Changing a minibinder against a SiaC family protein

The target is a SiaC family regulatory phosphoprotein domain-containing protein from Cytophagales, possibly just one domain of it. Its site is mostly helical, with small and nonpolar residues flanked by lysines on one side and aspartates on the other.

Target sequence: MMEELFVEETDTTPQVHFNPEEGSIEIKGISIPEDAEAFYNPILADLQAYIEDEPKAQTNVLFKLVYINTGTSAMVAKLIKIVEALEEKENCEINITWYYEEEDEDMKDLGDYFSSFTELVFDFIPMEEIE

Starting binder, 81 residues: SRSEEGRLFAALLERFGEADAFAVMFLAFLFAQRVARSSDGGRREEASREFDRLIDEYARADDPAERERILRQMEAVIARL

Structure prediction before any mutation:
Amino acid sequence: MMEELFVEETDTTPQVHFNPEEGSIEIKGISIPEDAEAFYNPILADLQAYIEDEPKAQTNVLFKLVYINTGTSAMVAKLIKIVEALEEKENCEINITWYYEEEDEDMKDLGDYFSSFTELVFDFIPMEEIE
Amino acid sequence: SRSEEGRLFAALLERFGEADAFAVMFLAFLFAQRVARSSDGGRREEASREFDRLIDEYARADDPAERERILRQMEAVIARL
């Protein structure tokens, strides 16, 4: 057993909820940390351990980002590369969902940008508001 | 183009690693977004020349601190456009 990880949002970092029993990770809000590696590396390490142990039949990655900085972009790309490993596992399915506010074309385009670095298929879901 | 972007990504990845490669590619993506929305052709051309120069400087910078400064200059080019 892996433990559930809940990181509260701040003015500069998102809320992160990693629930290994549900096979889900949600990243929500504004992500502009000065040191993106310091913020994300512990989360990525937990995700890596989940994948290397007994991952669930379905793993869901939910991106509900409002704005990101350059450092965050590298961490998001790295997270996506880490979860690509689930495609190699028997009976494991990975779903990546990119949420964006309906009139935020820039955030929608950002999702398309990240999807271009992987063969994983993103689901794009418009929302009225990301809280 | 996509082939030029792919060659840039691969070159940065091989020489500096993933963090550098994705940082530059992200700023290139943001720059392309701003260019597509800019209505001032002269500013677009000047910004494009400066951005390309900064990419070239980044690719040749052996010092990580210098690469960080160049990233901030790329951000400034984007902000001004």
């Amino acid at each position: 057993m892996m433990e559930e990880l809940f990181v509260e949002e701040t003015d500069t970092t998102p809320q992160v909820h990693f629930n290994p029993e549900e096979g889900s990770i949600e990243i929500k809000g504004i992500s502009i940390p000065e040191d993106a590696e310091a913020f994300y590396n512990p989360i990525l390490a937990d995700l890596q351990a989940y994948i290397e142990d007994e991952p669930k039949a379905q793993t869901n990655v939910l991106f509900k980002l409002v704005y990101i900085n350059t450092g965050t972009s590298a961490m998001v790309a790295k997270l996506i590369k880490i979860v690509e490993a689930l495609e190699e596992k028997e009976n494991c399915e990975i779903n990546i969902t990119w949420y964006y506010e309906e009139e935020d074309e820039d955030m929608k385009d950002l999702g398309d940008y990240f999807s271009s670095f992987t063969e994983l298929v993103f689901d794009f879901i418009p929302m009225e508001e990301i809280e | 183009s996509r082939s030029e972007e792919g060659r840039l990504f691969a070159a940065l990845l091989e020489r500096f690693g993933e963090a550098d490669a994705f940082a530059v590619m992200f700023l290139a993506f943001l720059f392309a977004q701003r260019v597509a929305r800019s209505s001032d052709g002269g500013r677009r051309e000047e910004a494009s020349r400066e951005f390309d120069r900064l990419i070239d400087e980044y690719a040749r910078a052996d010092d990580p601190a210098e690469r960080e400064r160049i990233l901030r200059q790329m951000e400034a080019v984007i902000a001004r456009l």

Every structure and outcome here was computed, and no binding was measured. At the start, the binder's second helix laid F22, F26 and F29 across the site, between salt bridges from binder E18 to target K81 and from binder R37 to target D106. Each trial changed the binder and was compared with the incumbent, the best design so far.

1. A19T changed a second-helix alanine that only grazed target E37 and A74. The predicted effect was strongly positive, and this became the incumbent. T19 hydrogen-bonded to target E37, while binder F22 gained contact with target K78 and binder L27 with target T70. The hydroxyl probably gave the carboxylate a partner that alanine could not, helping the helix settle.

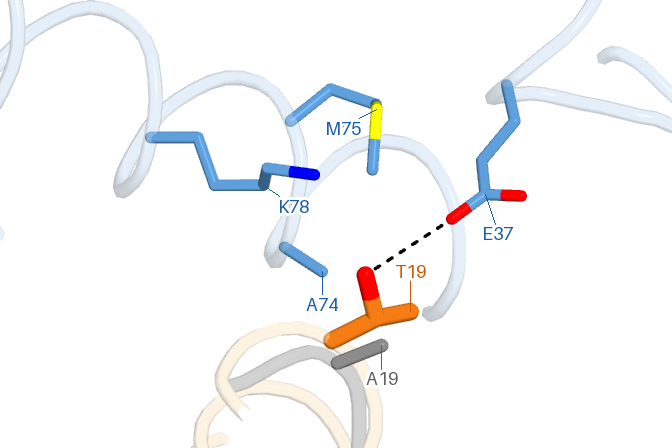
A19T beside target E37, A74, M75 and K78, with the old side chain gray, the new one orange and the target blue. The close-ups each come from a single predicted structure, whose polar contacts are dashed; the text follows the consensus of the predictions, so the two can differ.

2. E18Y, A23E, F26V and L27I all fell in the second helix. E18 had brushed target K78, A23 had brushed T70 and A74, and L27 had rested on T70. F26 had packed against target I68, T70, S73, L110 and Y113, with a backbone hydrogen bond to Y113. The variant was predicted to bind far worse, with no reliable pose. Losing the large ring was a plausible cause, though not an isolated one.

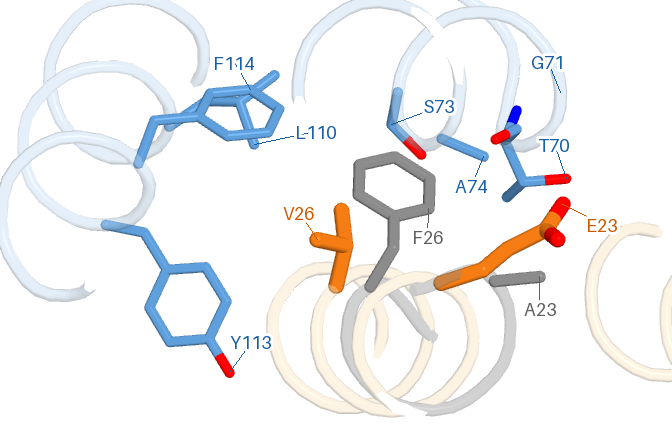
F26V and A23E near target T70, S73, A74, L110 and Y113.

3. F22H, A23L and F26D replaced the ring lying on target A74, A77, K78 and F117, the adjacent alanine, and the ring between target T70 and Y113. The set was predicted to be very harmful, and the binder could not be placed confidently. Polar side chains probably suited these largely nonpolar contacts poorly.

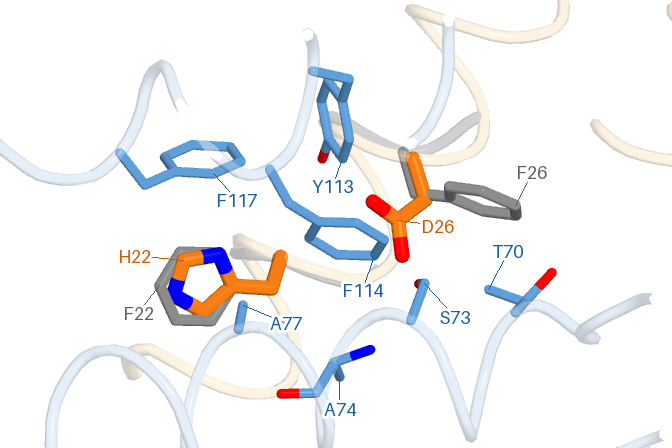
F26D and F22H, overlaid on the incumbent's pose, near target T70, A74, A77, Y113 and F117.

4. A23E, M25Q and A47L changed an alanine skimming target T70 and A74, a methionine skimming target Y113 and F117, and a third-helix residue with no steady target contact. The result was predicted to bind better and became the incumbent. E23 packed on T70, Q25 packed on both aromatic rings, and L47 stayed off the interface. Closer packing may explain the gain, but no one change could claim it. Evidently A23E was tolerable in different company from trial 2.

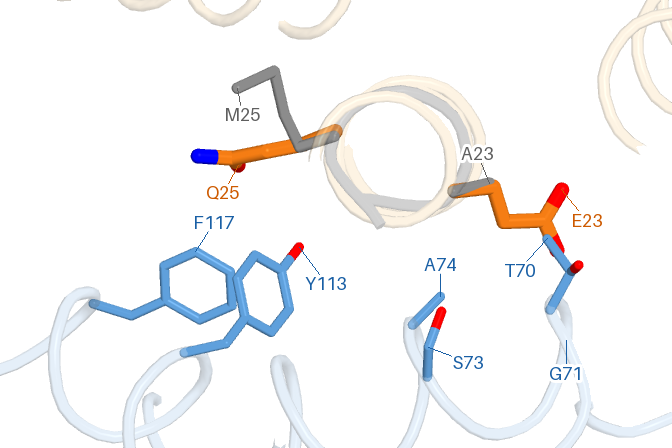
A23E and M25Q near target T70, A74, Y113 and F117.

5. E23T, L27R and E75D changed residues surrounding target T70: E23 and L27 had packed on it, and E75, in the binder's fourth helix, had hydrogen-bonded to it. The predicted effect was strongly negative, leaving no dependable pose. Aspartate may have been too short for the hydrogen bond, or arginine a poor substitute for leucine's packing.

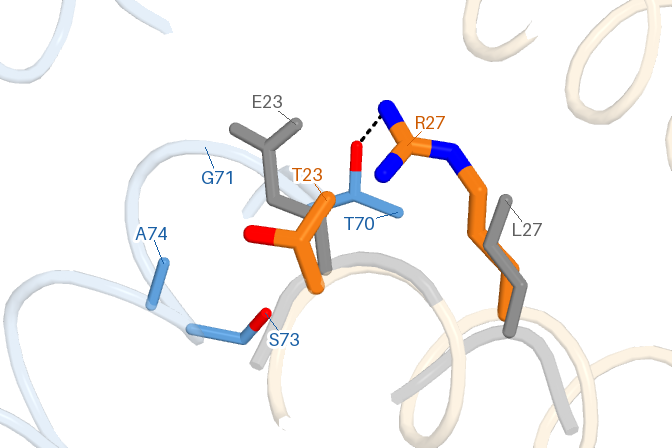
E23T and L27R near target T70, G71, S73 and A74.

6. E18P, E23D, L27G and F29S replaced the salt-bridge partner of target K81, two residues on target T70, and the ring against target D109, L110 and Y113. This variant was predicted to bind much worse, and its placement was uncertain. Besides stripping away contacts, proline and glycine could have destabilized the helix.

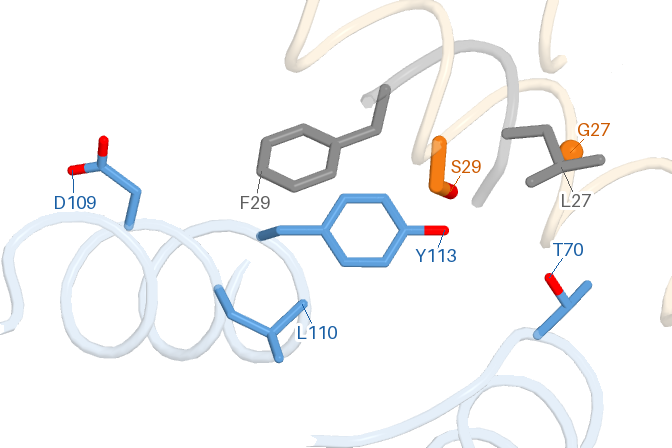
F29S and L27G, overlaid on the incumbent's pose, near target T70, D109, L110 and Y113.

7. F22Q, E23F, F26P and L27M altered two residues on target T70 and two central rings, of which F22 by now also reached target K81. Together they were predicted to be severely harmful, with no clear binding mode. Much aromatic packing was probably lost, and a mid-helix proline would interrupt backbone hydrogen bonding.

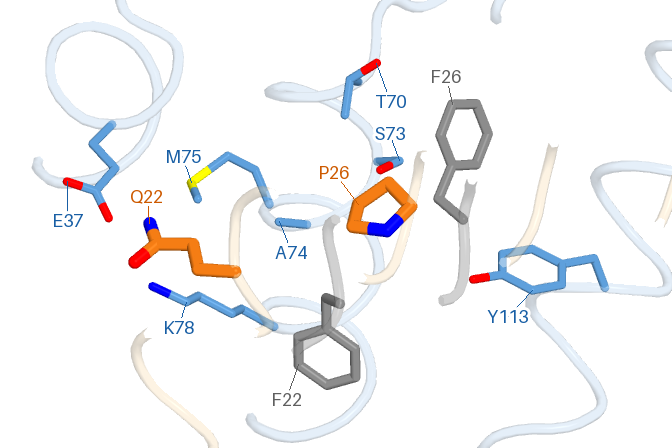
F22Q and F26P, overlaid on the incumbent's pose, near target T70, A74, K78 and Y113.

8. F22Y, E23A and S38Q added a hydroxyl to the ring over target A74 and A77, trimmed a contact with target T70, and changed a loop residue with no steady target contact. The combination was predicted to bind worse. Y22 kept most of the ring's contacts but lost target K81, A23 only grazed T70 and A74, and Q38 remained off the interface. Binder T19 lost a hydrogen bond it had acquired with target K78, and binder R37 a salt bridge with target D109, suggesting a looser fit along the helix.

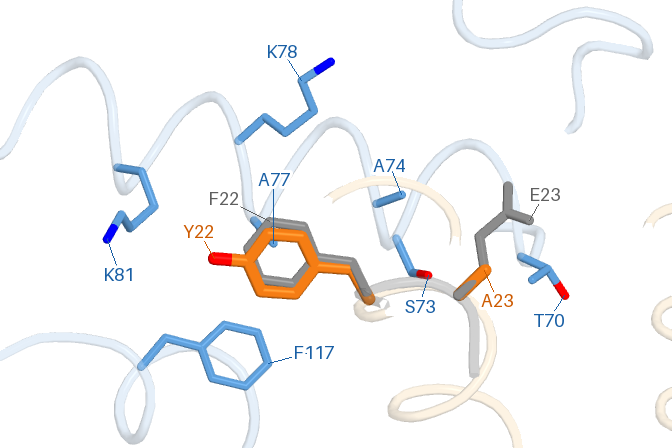
F22Y and E23A near target T70, A74, A77, K78, K81 and F117.

9. E18A, F26H and L71F changed the partner of target K81, the ring between target T70 and Y113, and a fourth-helix leucine resting on T70. Their predicted effect was heavily negative, and no trustworthy pose emerged. Histidine's smaller, more polar ring may have fitted poorly, but the lost salt bridge or added bulk could also have been responsible.

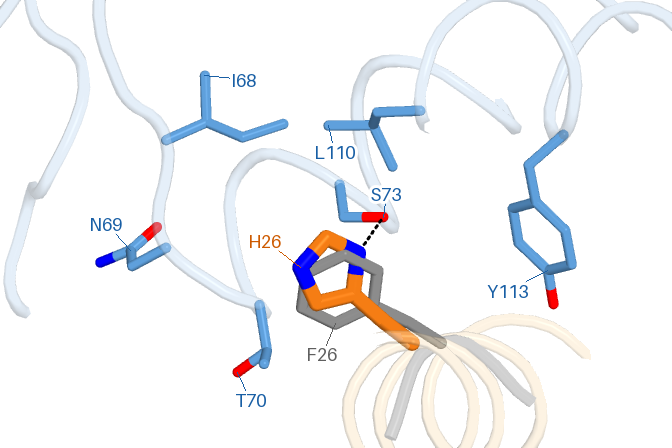
F26H near target I68, T70, S73, L110 and Y113.

10. E23Q, F26L, F29H and E75S changed two glutamates touching target T70 and both rings touching target L110 and Y113. The variant was predicted to bind far worse and could not be positioned reliably. Leucine preserved nonpolar character at 26, so ring shape may have mattered, although the accompanying changes clouded that reading.

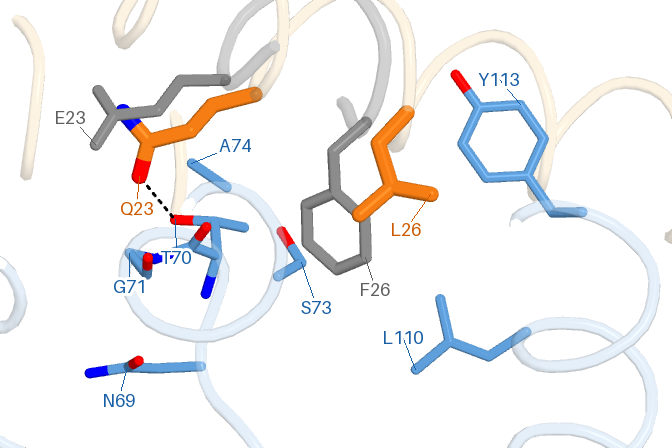
F26L and E23Q near target T70, S73, A74, L110 and Y113.

11. T19E, E23K and Q25M replaced the hydrogen-bond partner of target E37 and K78, a contact with target T70, and the glutamine on target Y113 and F117. The set was predicted to be harmless but no improvement, so the incumbent stayed. E19 formed a salt bridge with K78 and packed on target E37 and M75, at the price of like charges sitting close. K23 packed on T70 and A74, while M25 barely reached the rings. Binder Q33 gained packing on target D106, and binder F22 lost K78. Gains and losses apparently cancelled.

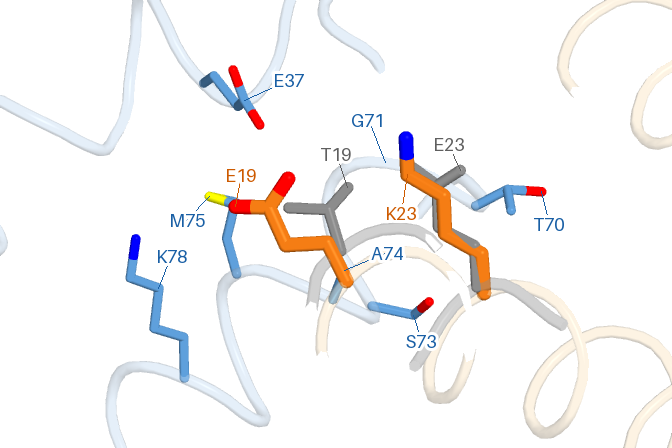
T19E and E23K near target E37, T70, A74, M75 and K78.

12. T19E, E23A and Q25E changed the same positions, which had contacted target E37, K78, T70, Y113 and F117. The predicted effect was sharply negative, with no credible pose. Since trial 11 had tolerated E19, the difference lay at 23 and 25. Alanine probably gave up packing on T70, and a carboxylate may have suited the aromatic patch poorly.

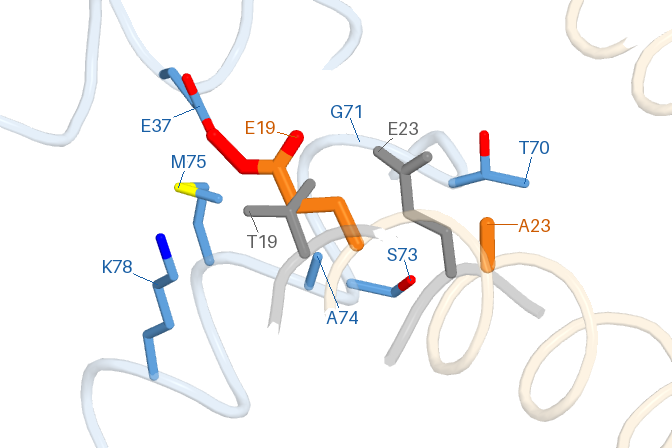
T19E and E23A near target E37, T70, A74 and K78.

13. E18L, L27I and F29I replaced the partner of target K81, the leucine on target T70, and the ring on target D109, L110 and Y113. They were predicted to be highly harmful, leaving the pose unresolved. The missing charge was one suspect, and the beta-branched isoleucines, less favorable in helices than leucine, were another.

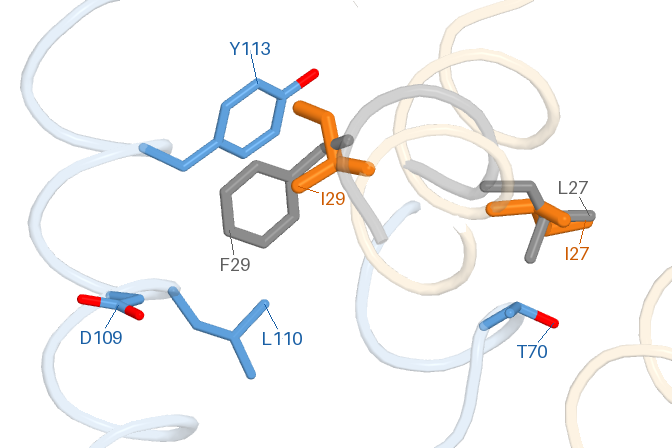
F29I and L27I near target T70, D109, L110 and Y113.

14. E18K, L27S and E75S reversed the charge facing target K81 and shortened two side chains touching target T70. The design was predicted to bind much worse and had no settled placement. Repulsion from target K78 and K81 was plausible, as was weaker support around T70.

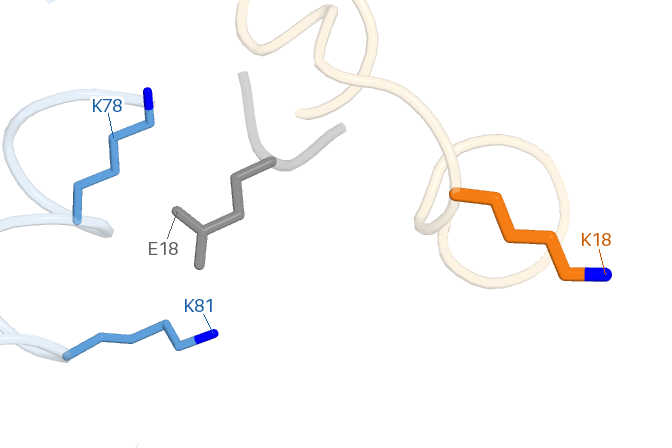
E18K, overlaid on the incumbent's pose, near target K78 and K81.

15. E18Q, made alone, turned the carboxylate paired with target K81 into an amide. It was predicted to be very harmful, with no reliable pose. Because the size hardly changed, the negative charge probably mattered. Its loss might also have sufficed to sink the earlier variants at 18.

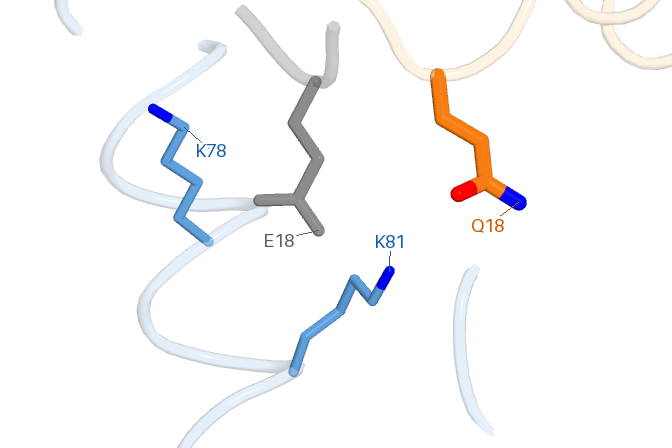
E18Q, overlaid on the incumbent's pose, near target K78 and K81.

16. R2S, A28V, Q33R and P64A changed a second-helix glutamine hydrogen-bonded to target D109, plus three residues without steady target contacts. The set was predicted to be helpful and became the incumbent. R33 packed against target D106 and D109 and formed salt bridges with both, while binder R37 lost its bridge to D109. The other three stayed off the interface. Charge pairing was the likeliest reason, though Q33R was never tried alone.

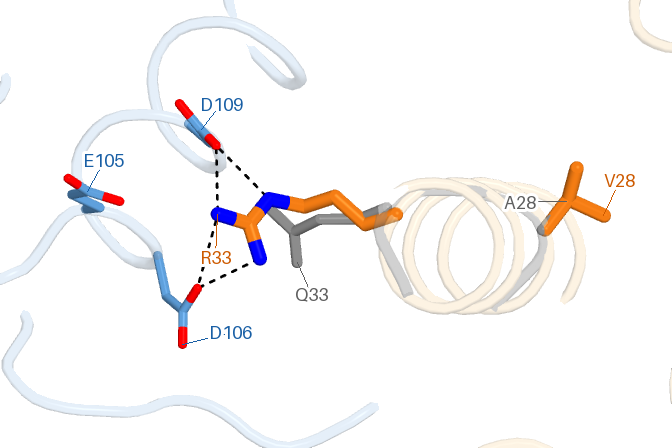
Q33R and A28V near target E105, D106 and D109.

The best design came from trial 16 and carried R2S, A19T, A23E, M25Q, A28V, Q33R, A47L and P64A. It was predicted to bind far better than the start, with a confidently modelled interface.

Final sequence: SSSEEGRLFAALLERFGETDAFEVQFLVFLFARRVARSSDGGRREELSREFDRLIDEYARADDAAERERILRQMEAVIARL

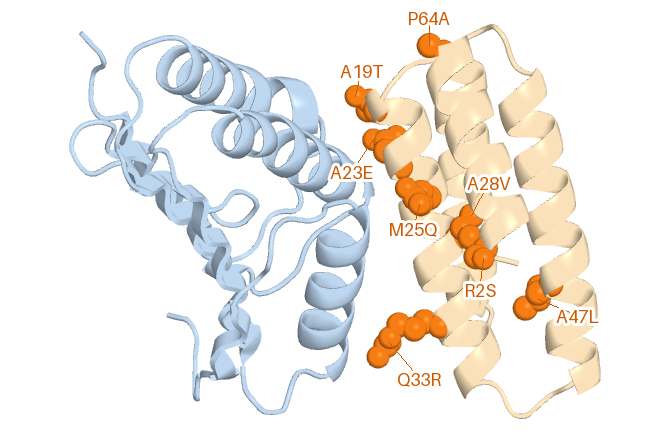
The final complex, with the target pale blue, the binder pale orange and side chains that differ from the start as orange spheres.

For this target, the predictions favored a helix with phenylalanines at binder positions 22, 26 and 29, covering the surface from target A74 and A77 to L110 and Y113. Every variant replacing one fared worse, though always with other changes present. Around target T70 they favored keeping binder L27, L71 and E75, with a long side chain such as glutamate at 23. Glutamine at 25 suited target Y113 and F117.

At the edges, the predictions favored threonine at binder 19 for hydrogen bonds to target E37 and K78, and arginines at 33 and 37 facing the target's aspartates. They also favored glutamate at 18 near the target's lysines, although its salt bridge was not among the final model's contacts. They argued against removing that charge, shrinking the rings or making them polar, and putting proline or glycine in the binding helix.